Nanobody design against a CENP-V/GFA domain-containing protein

The starting design was a 114-residue nanobody, modelled with its CDR3 lying along the N-terminal strands of a CENP-V/GFA domain-containing protein from Pseudomonadota. All structures and binding effects described here were inferred by computation, and none was observed experimentally.

Target sequence: MSEQSFASGGCLCGKVTYTLANEPARMAQCHCDHCRRSTGTGHMSLAFFKKEDVKIEGQTSSYTTTADDGAQLTRHFCPDCGSRLFGTNTSAPAIISIAVGCVDDSSWFKPQVIVYNKKKPVWDCMDESIKMFDEMPPPAPK

Starting nanobody: DVQLQESGGGLVQAGGSLRLSCAASGSVDSFYQMGWWRQAPGKEREFVARILNGSDTGLADSVKGRFTISIDSAENTLALQMNRLKPEDTAVYYCFARRRGHYWGQGTQVTVSS

The predicted pose of the binder on its target:
Amino acid sequence: MSEQSFASGGCLCGKVTYTLANEPARMAQCHCDHCRRSTGTGHMSLAFFKKEDVKIEGQTSSYTTTADDGAQLTRHFCPDCGSRLFGTNTSAPAIISIAVGCVDDSSWFKPQVIVYNKKKPVWDCMDESIKMFDEMPPPAPK
Amino acid sequence: DVQLQESGGGLVQAGGSLRLSCAASGSVDSFYQMGWWRQAPGKEREFVARILNGSDTGLADSVKGRFTISIDSAENTLALQMNRLKPEDTAVYYCFARRRGHYWGQGTQVTVSS
Repeated sequence: MSEQSFASGGCLCGKVTYTLANEPARMAQCHCDHCRRSTGTGHMSLAFFKKEDVKIEGQTSSYTTTADDGAQLTRHFCPDCGSRLFGTNTSAPAIISIAVGCVDDSSWFKPQVIVYNKKKPVWDCMDESIKMFDEMPPPAPK
Repeated sequence: DVQLQESGGGLVQAGGSLRLSCAASGSVDSFYQMGWWRQAPGKEREFVARILNGSDTGLADSVKGRFTISIDSAENTLALQMNRLKPEDTAVYYCFARRRGHYWGQGTQVTVSS
């Protein structure tokens, strides 16, 4: 018997569904070319969860790209309705990124950063109070 | 927590009809998704039908035109009306609901004889 999760979501046709047990570690919006092309939108809104907090049911298809540093980024979508659902990155193997647009109640989504702002389409209006980077932010100092 | 209980399964001749019901321990109108999945022996569980946010219905291609999914708010149940049943519809049918968690019923057997 499952306890109440922090959030849930699923694809348009209902065949892929997930629960998110705890709050996300990070929240961001991204204008990079891959995020725009994989969704057909001006940006993705992403919440980053610990892998153990994400339970997924149903079959997905995926597409993998290789970043300049060799990391494999895999984007999962419903093969029947096309909904972009979640992604993984070999440089952060303990994390699953959730495409927030498929979350049932996303009122908790408050992105801390906007990345790849240099790739933002001029028509894609964003909250300018959110910290923006032209590419990825530099790593935090140790 | 949410509990789901299916009823209405049974044996029916090909071409016949059955109506499945799923009772929920919470309001059926409170779920982001409710629906039905089925599993035939030796096969993976497959999607049959769903309702999103209590009104937006969708059906698998294999059952369109034959099955109807609905919510009965007065009885607090999810229903699956199955018409023109075929032997390939034989399966255990599971009620499913999503509201921050996933909830599954125990399943009800539907057997369609030729």

Numbering is sequential along each chain rather than by an antibody scheme, and every change was to the nanobody. In CDR3, F96, R98 and H102 gathered around target T17, while R100 hydrogen-bonded to target S5, F6 and S8. Nanobody Q33, F47 and R50 met the target loop from L12 to K15, and Y32 rested against target D104. Each variant was built on the running best, initially this design, and compared with it.

The first variant combined R50K in CDR2 with F96N and G101A in CDR3, and predicted affinity fell sharply. No reliable complex emerged. R50 had hydrogen-bonded to the backbone of target L12 and C13, F96 had packed against target T17, and G101 had only brushed the surface. Lysine offers fewer hydrogen-bond donors and asparagine less packing surface, but the effects could not be separated.

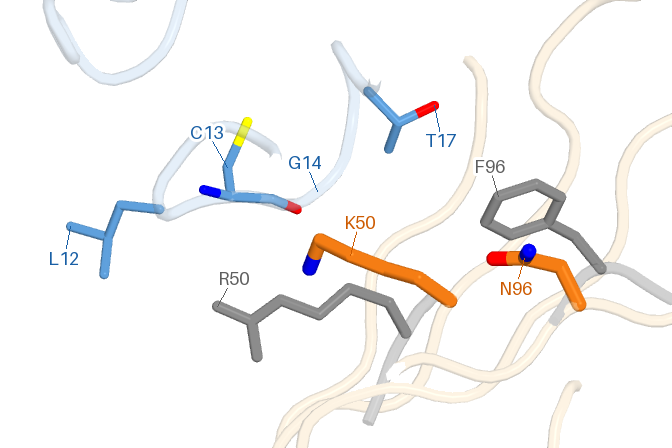
R50K and F96N near target L12, C13, G14 and T17, with old side chains gray, new ones orange and target residues blue. Dashes in these pictures mark polar contacts in a single prediction; the text counts only contacts that most of the models share.

R98D, G101D and H102P together likely disfavored complex formation strongly, leaving the binding mode unresolved. Aspartate put a negative charge where R98 had formed a salt bridge with target D104. Proline removed the imidazole that had lain across target T17, Y18 and T19. Either could have been costly, as could the acid at 101.

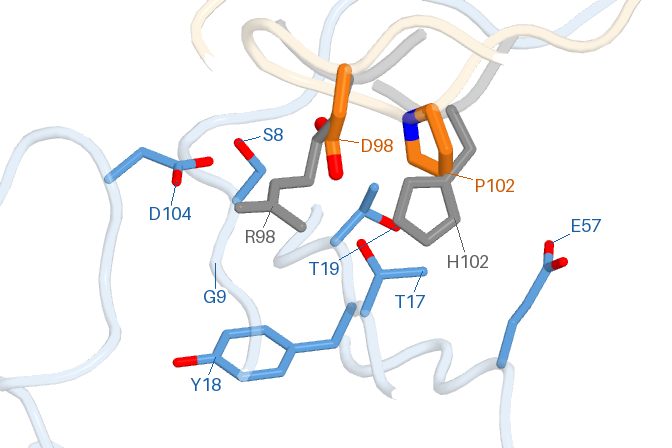
R98D and H102P on the earlier pose, near target S8, G9, T17, Y18, T19 and D104.

The CDR3 changes F96Y, R98V and Y103S were predicted to be very unfavorable for binding, and gave no dependable pose. Valine could not reproduce R98's salt bridge or side-chain hydrogen bonds. That was a plausible cause, although the new hydroxyl beside target T17 and the ring lost near target S2 may also have mattered.

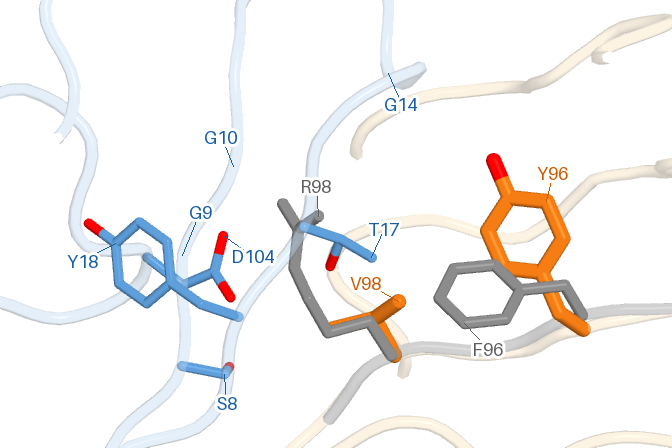
R98V and F96Y on the earlier pose, near target S8, G9, T17 and D104.

The predicted effect of Y103W alone was much stronger binding, and it became the running best. Both rings only grazed target S2, so local contacts did not explain the gain. The nanobody shifted, bringing framework W37 onto target E57 and G58. Its Y32 left target D104 and hydrogen-bonded to the backbone of target L12, a bond R50 gave up.

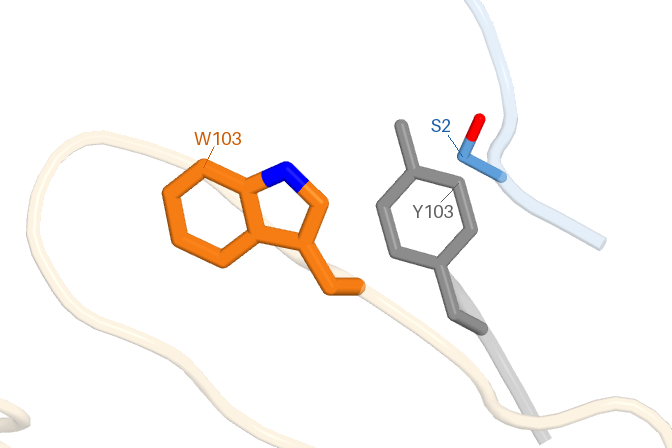
Y103W beside target S2.

Under Y32K, in CDR1, computed affinity dropped steeply. Lysine traded the hydrogen bond to target L12 for packing against target D104, with no salt bridge despite their opposite charges. Nanobody W37 also lost its packing on target K15, and R98 a hydrogen bond to target G10, suggesting that the cost spread beyond the changed residue.

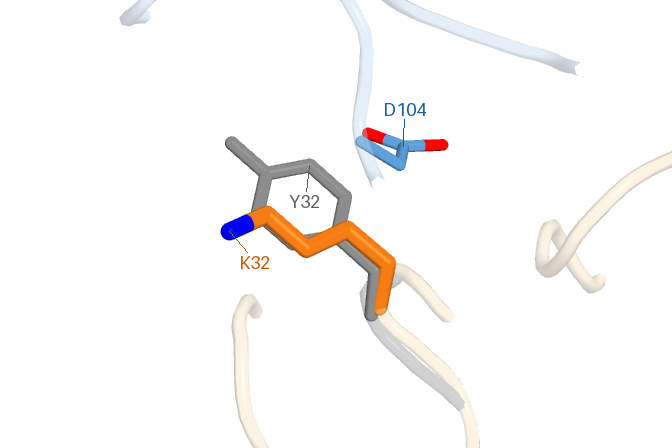
Y32K beside target D104, with the old binder laid onto the new pose.

F96H was expected to disfavor complex formation heavily. The smaller, more polar ring made only glancing contact with target T17, and nanobody R98 and H102 lost hydrogen bonds to the backbone of target G9 to C11. Phenylalanine's hydrophobic face probably helped to seat the rest of CDR3.

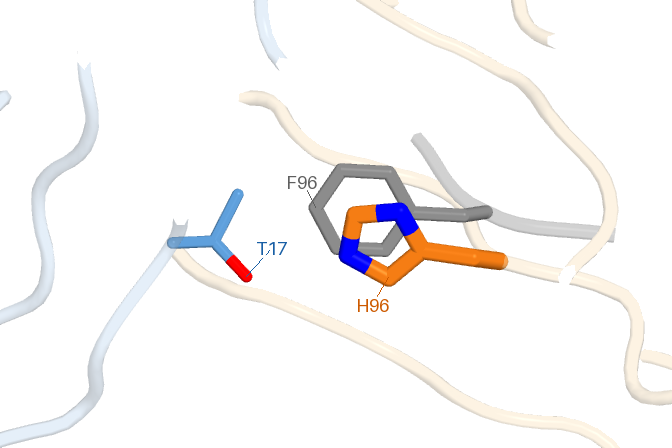
F96H beside target T17.

Y32F, Q33L and R50K were together highly unfavorable for modelled binding, with no trustworthy placement. The original side chains had hydrogen-bonded to the backbone of target L12, G14 and C13, respectively. Phenylalanine and leucine have no side-chain donors, and lysine lacks arginine's geometry, so the combination may have left that loop poorly held.

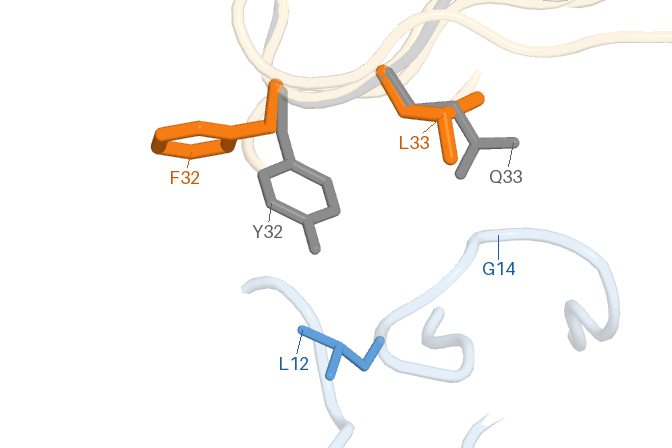
Y32F and Q33L on the earlier pose, near target L12 and G14.

G101Q was expected to make binding neither stronger nor weaker, and it was not kept. Glycine had sat loosely near target S8 and D104, and glutamine merely brushed S8. This pose apparently had room for a side chain there but little use for one.

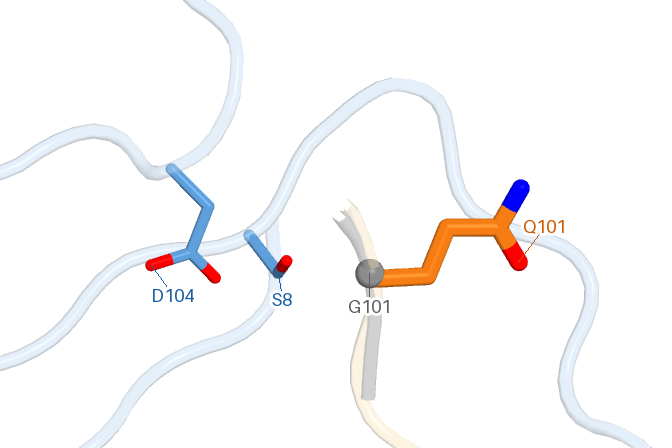
G101Q near target S8 and D104.

Under the CDR1 changes D29Y, Y32K and Q33M, predicted affinity rose, making this the running best. Position 29 had no lasting target contact before or after. K32 again packed against target D104, while methionine gave up glutamine's hydrogen bond to target G14. The pose moved: nanobody F47 settled onto target G14, R50 regained its bond to target L12, and R45 drew away from the like-charged target K55. Since Y32K alone had fared badly, its effect seemed to depend on one or both companions.

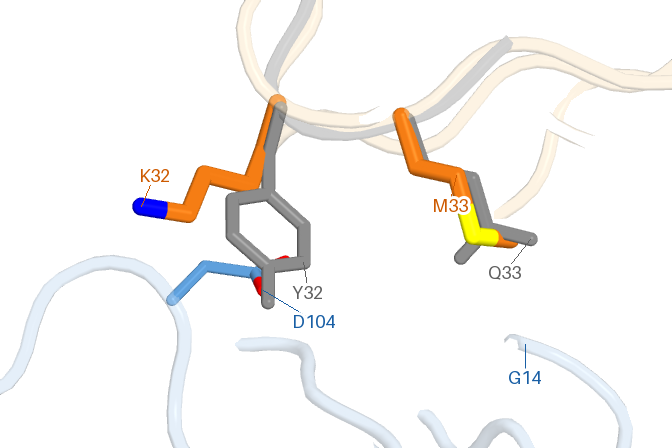
Y32K and Q33M near target G14 and D104, with the old binder laid onto the new pose.

R100I, in CDR3, likely disfavored complex formation severely, and no credible pose remained. R100 had hydrogen-bonded to target S5, F6 and S8, partly through its own backbone. Isoleucine has no side-chain donor, and its branching may also have disturbed that backbone pairing.

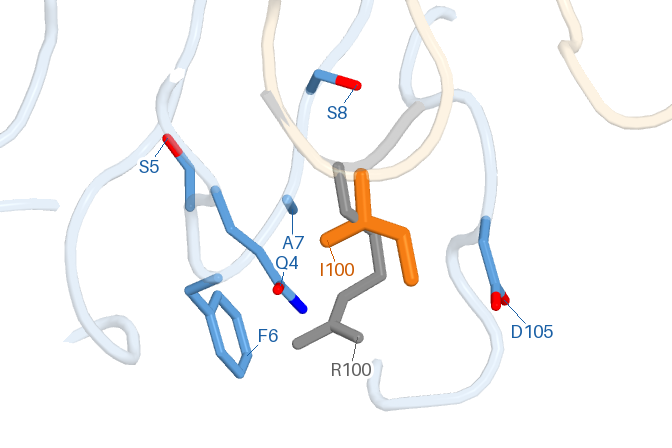
R100I near target Q4 to S8 and D105.

L52M, in CDR2, was predicted to be neutral for binding and was set aside. Leucine had lightly touched target L12, and methionine reached target C11 just as lightly. Exchanging hydrophobic side chains at this edge appeared to matter little.

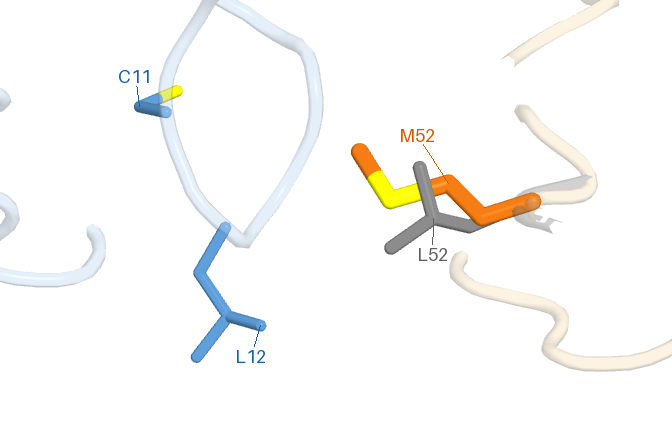
L52M near target C11 and L12.

The computed effect of G101S was much weaker binding. Glycine's backbone had by now formed a hydrogen bond to target S8, whereas serine bonded to the backbone of target E3 and S5. Nanobody R100 lost its backbone pairing with target S5, and W103 its packing on target Q4. Glutamine had been tolerated in the earlier pose, so the problem may have been serine's competing bonds or the newer pose, rather than size alone.

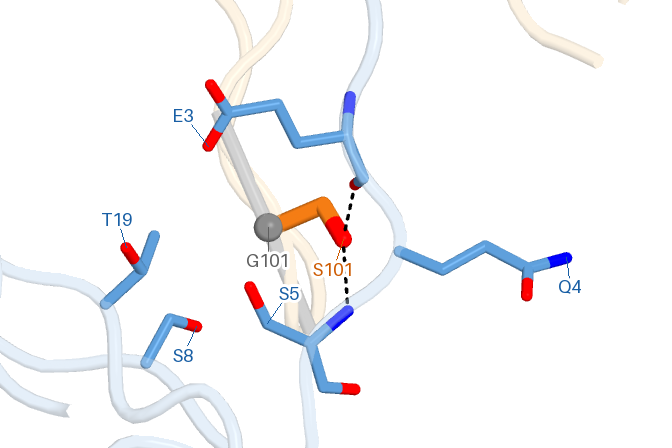
G101S near target E3, Q4, S5 and S8.

Under F96W, computed affinity held about steady, and phenylalanine was retained. Tryptophan preserved the packing against target T17, although nanobody H102 lost its hydrogen bond to target Y18. Set beside the histidine result, this suggested that position 96 needed a broad, mostly nonpolar ring.

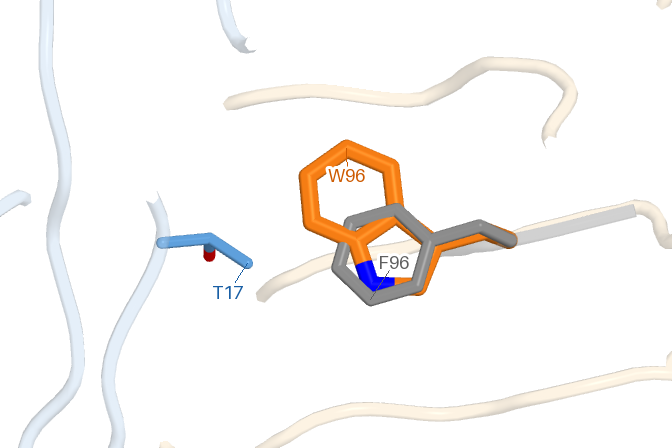
F96W beside target T17.

R50W was expected to disfavor complex formation strongly, and the nanobody found no convincing position. Arginine had packed against target C13 and bonded to the backbone of target L12 and C13. A rigid indole with a single donor probably could not serve that loop as the flexible arginine had.

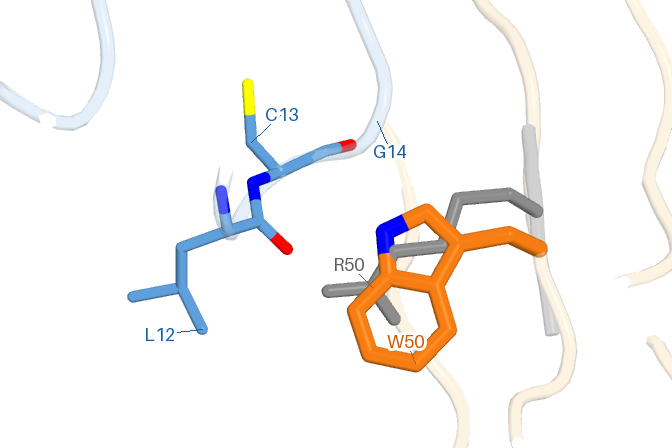
R50W near target L12, C13 and G14.

H102S was very unfavorable for predicted binding. The backbone pairing with target E3 survived, but the hydrogen bonds to target T17 and Y18 disappeared, along with the packing across target T17 to T19. Serine was presumably too short to replace a ring that both covered the strand and bonded to it.

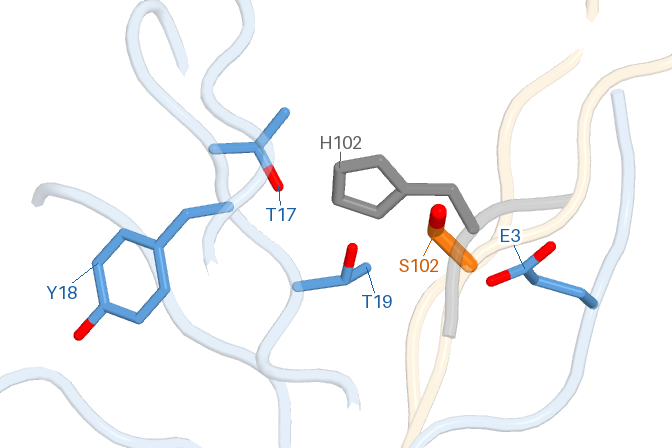
H102S near target E3, T17, Y18 and T19.

The predicted effect of R98Y was a large loss of binding, with no reliable pose. Arginine had lain over target S8 and G9, hydrogen-bonded to target G9 and T17, and paired with target D104. Tyrosine supplied bulk but neither the charge nor the multiple donors that this site appeared to need.

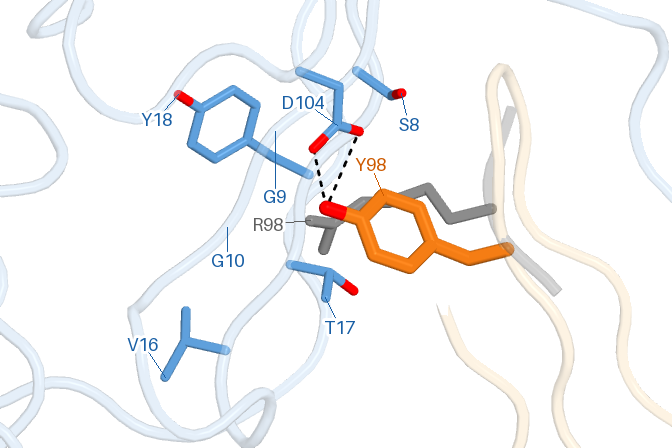
R98Y near target S8, G9, T17 and D104.

Under R99L, in CDR3, modelled affinity went up, and the change joined the running best. Arginine had only skimmed target S8, and leucine made similarly faint contact with target S8, D104 and D105. Next door, nanobody R100 gained a salt bridge to target D105. Removing the adjacent positive charge may have freed R100 to form that pair.

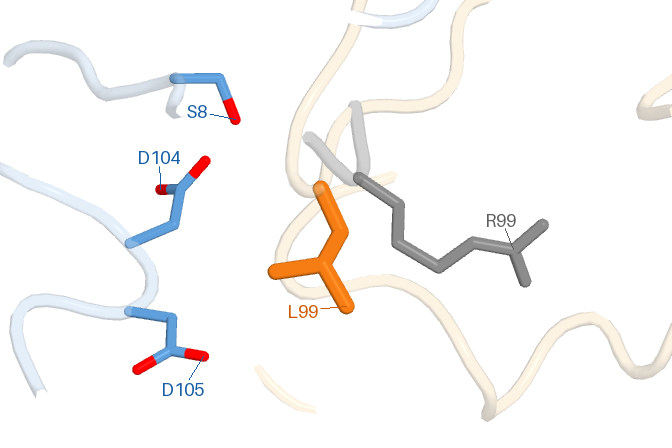
R99L near target S8, D104 and D105.

R50E, R98K and L99A together likely disfavored complex formation strongly, and yielded no dependable complex. Glutamate could not donate R50's hydrogen bond to target L12, and alanine shortened a side chain that had made little contact. Lysine kept the charge facing target D104 but lacked arginine's flat, multiply bonding tip. No single change could be blamed.

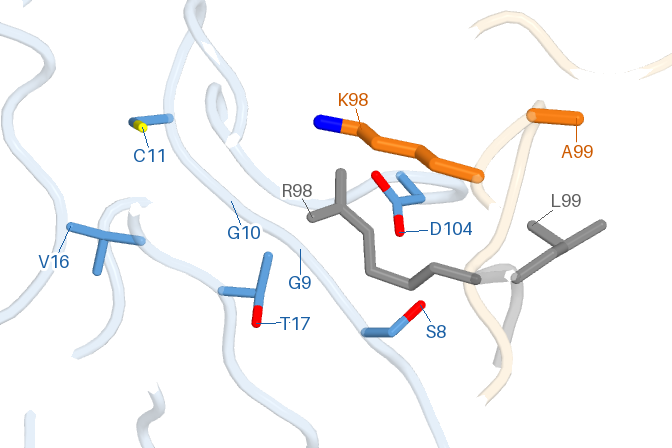
R98K and L99A near target S8, G9, T17, D104 and D105.

The best design overall carried D29Y, Y32K, Q33M, R99L and Y103W. It had a confidently modelled interface and was predicted to bind far better than the start.

Final nanobody: DVQLQESGGGLVQAGGSLRLSCAASGSVYSFKMMGWWRQAPGKEREFVARILNGSDTGLADSVKGRFTISIDSAENTLALQMNRLKPEDTAVYYCFARLRGHWWGQGTQVTVSS

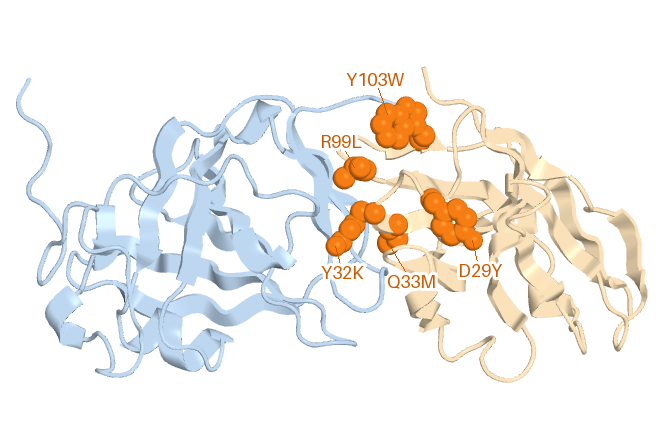
The final complex, with the target pale blue, the binder pale orange and side chains that differ from the start as orange spheres.

For this target, the predictions favored a CDR3 anchored on the N-terminal strands and the nearby acidic pair. That meant arginine at 98 for target G9, T17 and D104, arginine at 100 for target S5, S8 and D105, and histidine at 102 across target T17 to T19. They also favored phenylalanine or tryptophan at 96, leucine over arginine at 99, glycine at 101, and tryptophan at 103, which finally packed along target S2 to Q4. Outside CDR3, R50 held the backbone of target L12, while framework W37 and F47 covered target K15 and its neighbors, and R45 paired with target E57.

The predictions argued against replacing the arginines at 50, 98 and 100, shrinking H102, or placing histidine at 96 or serine at 101. Lysine at 32 was favored only as part of the set with Y29 and M33.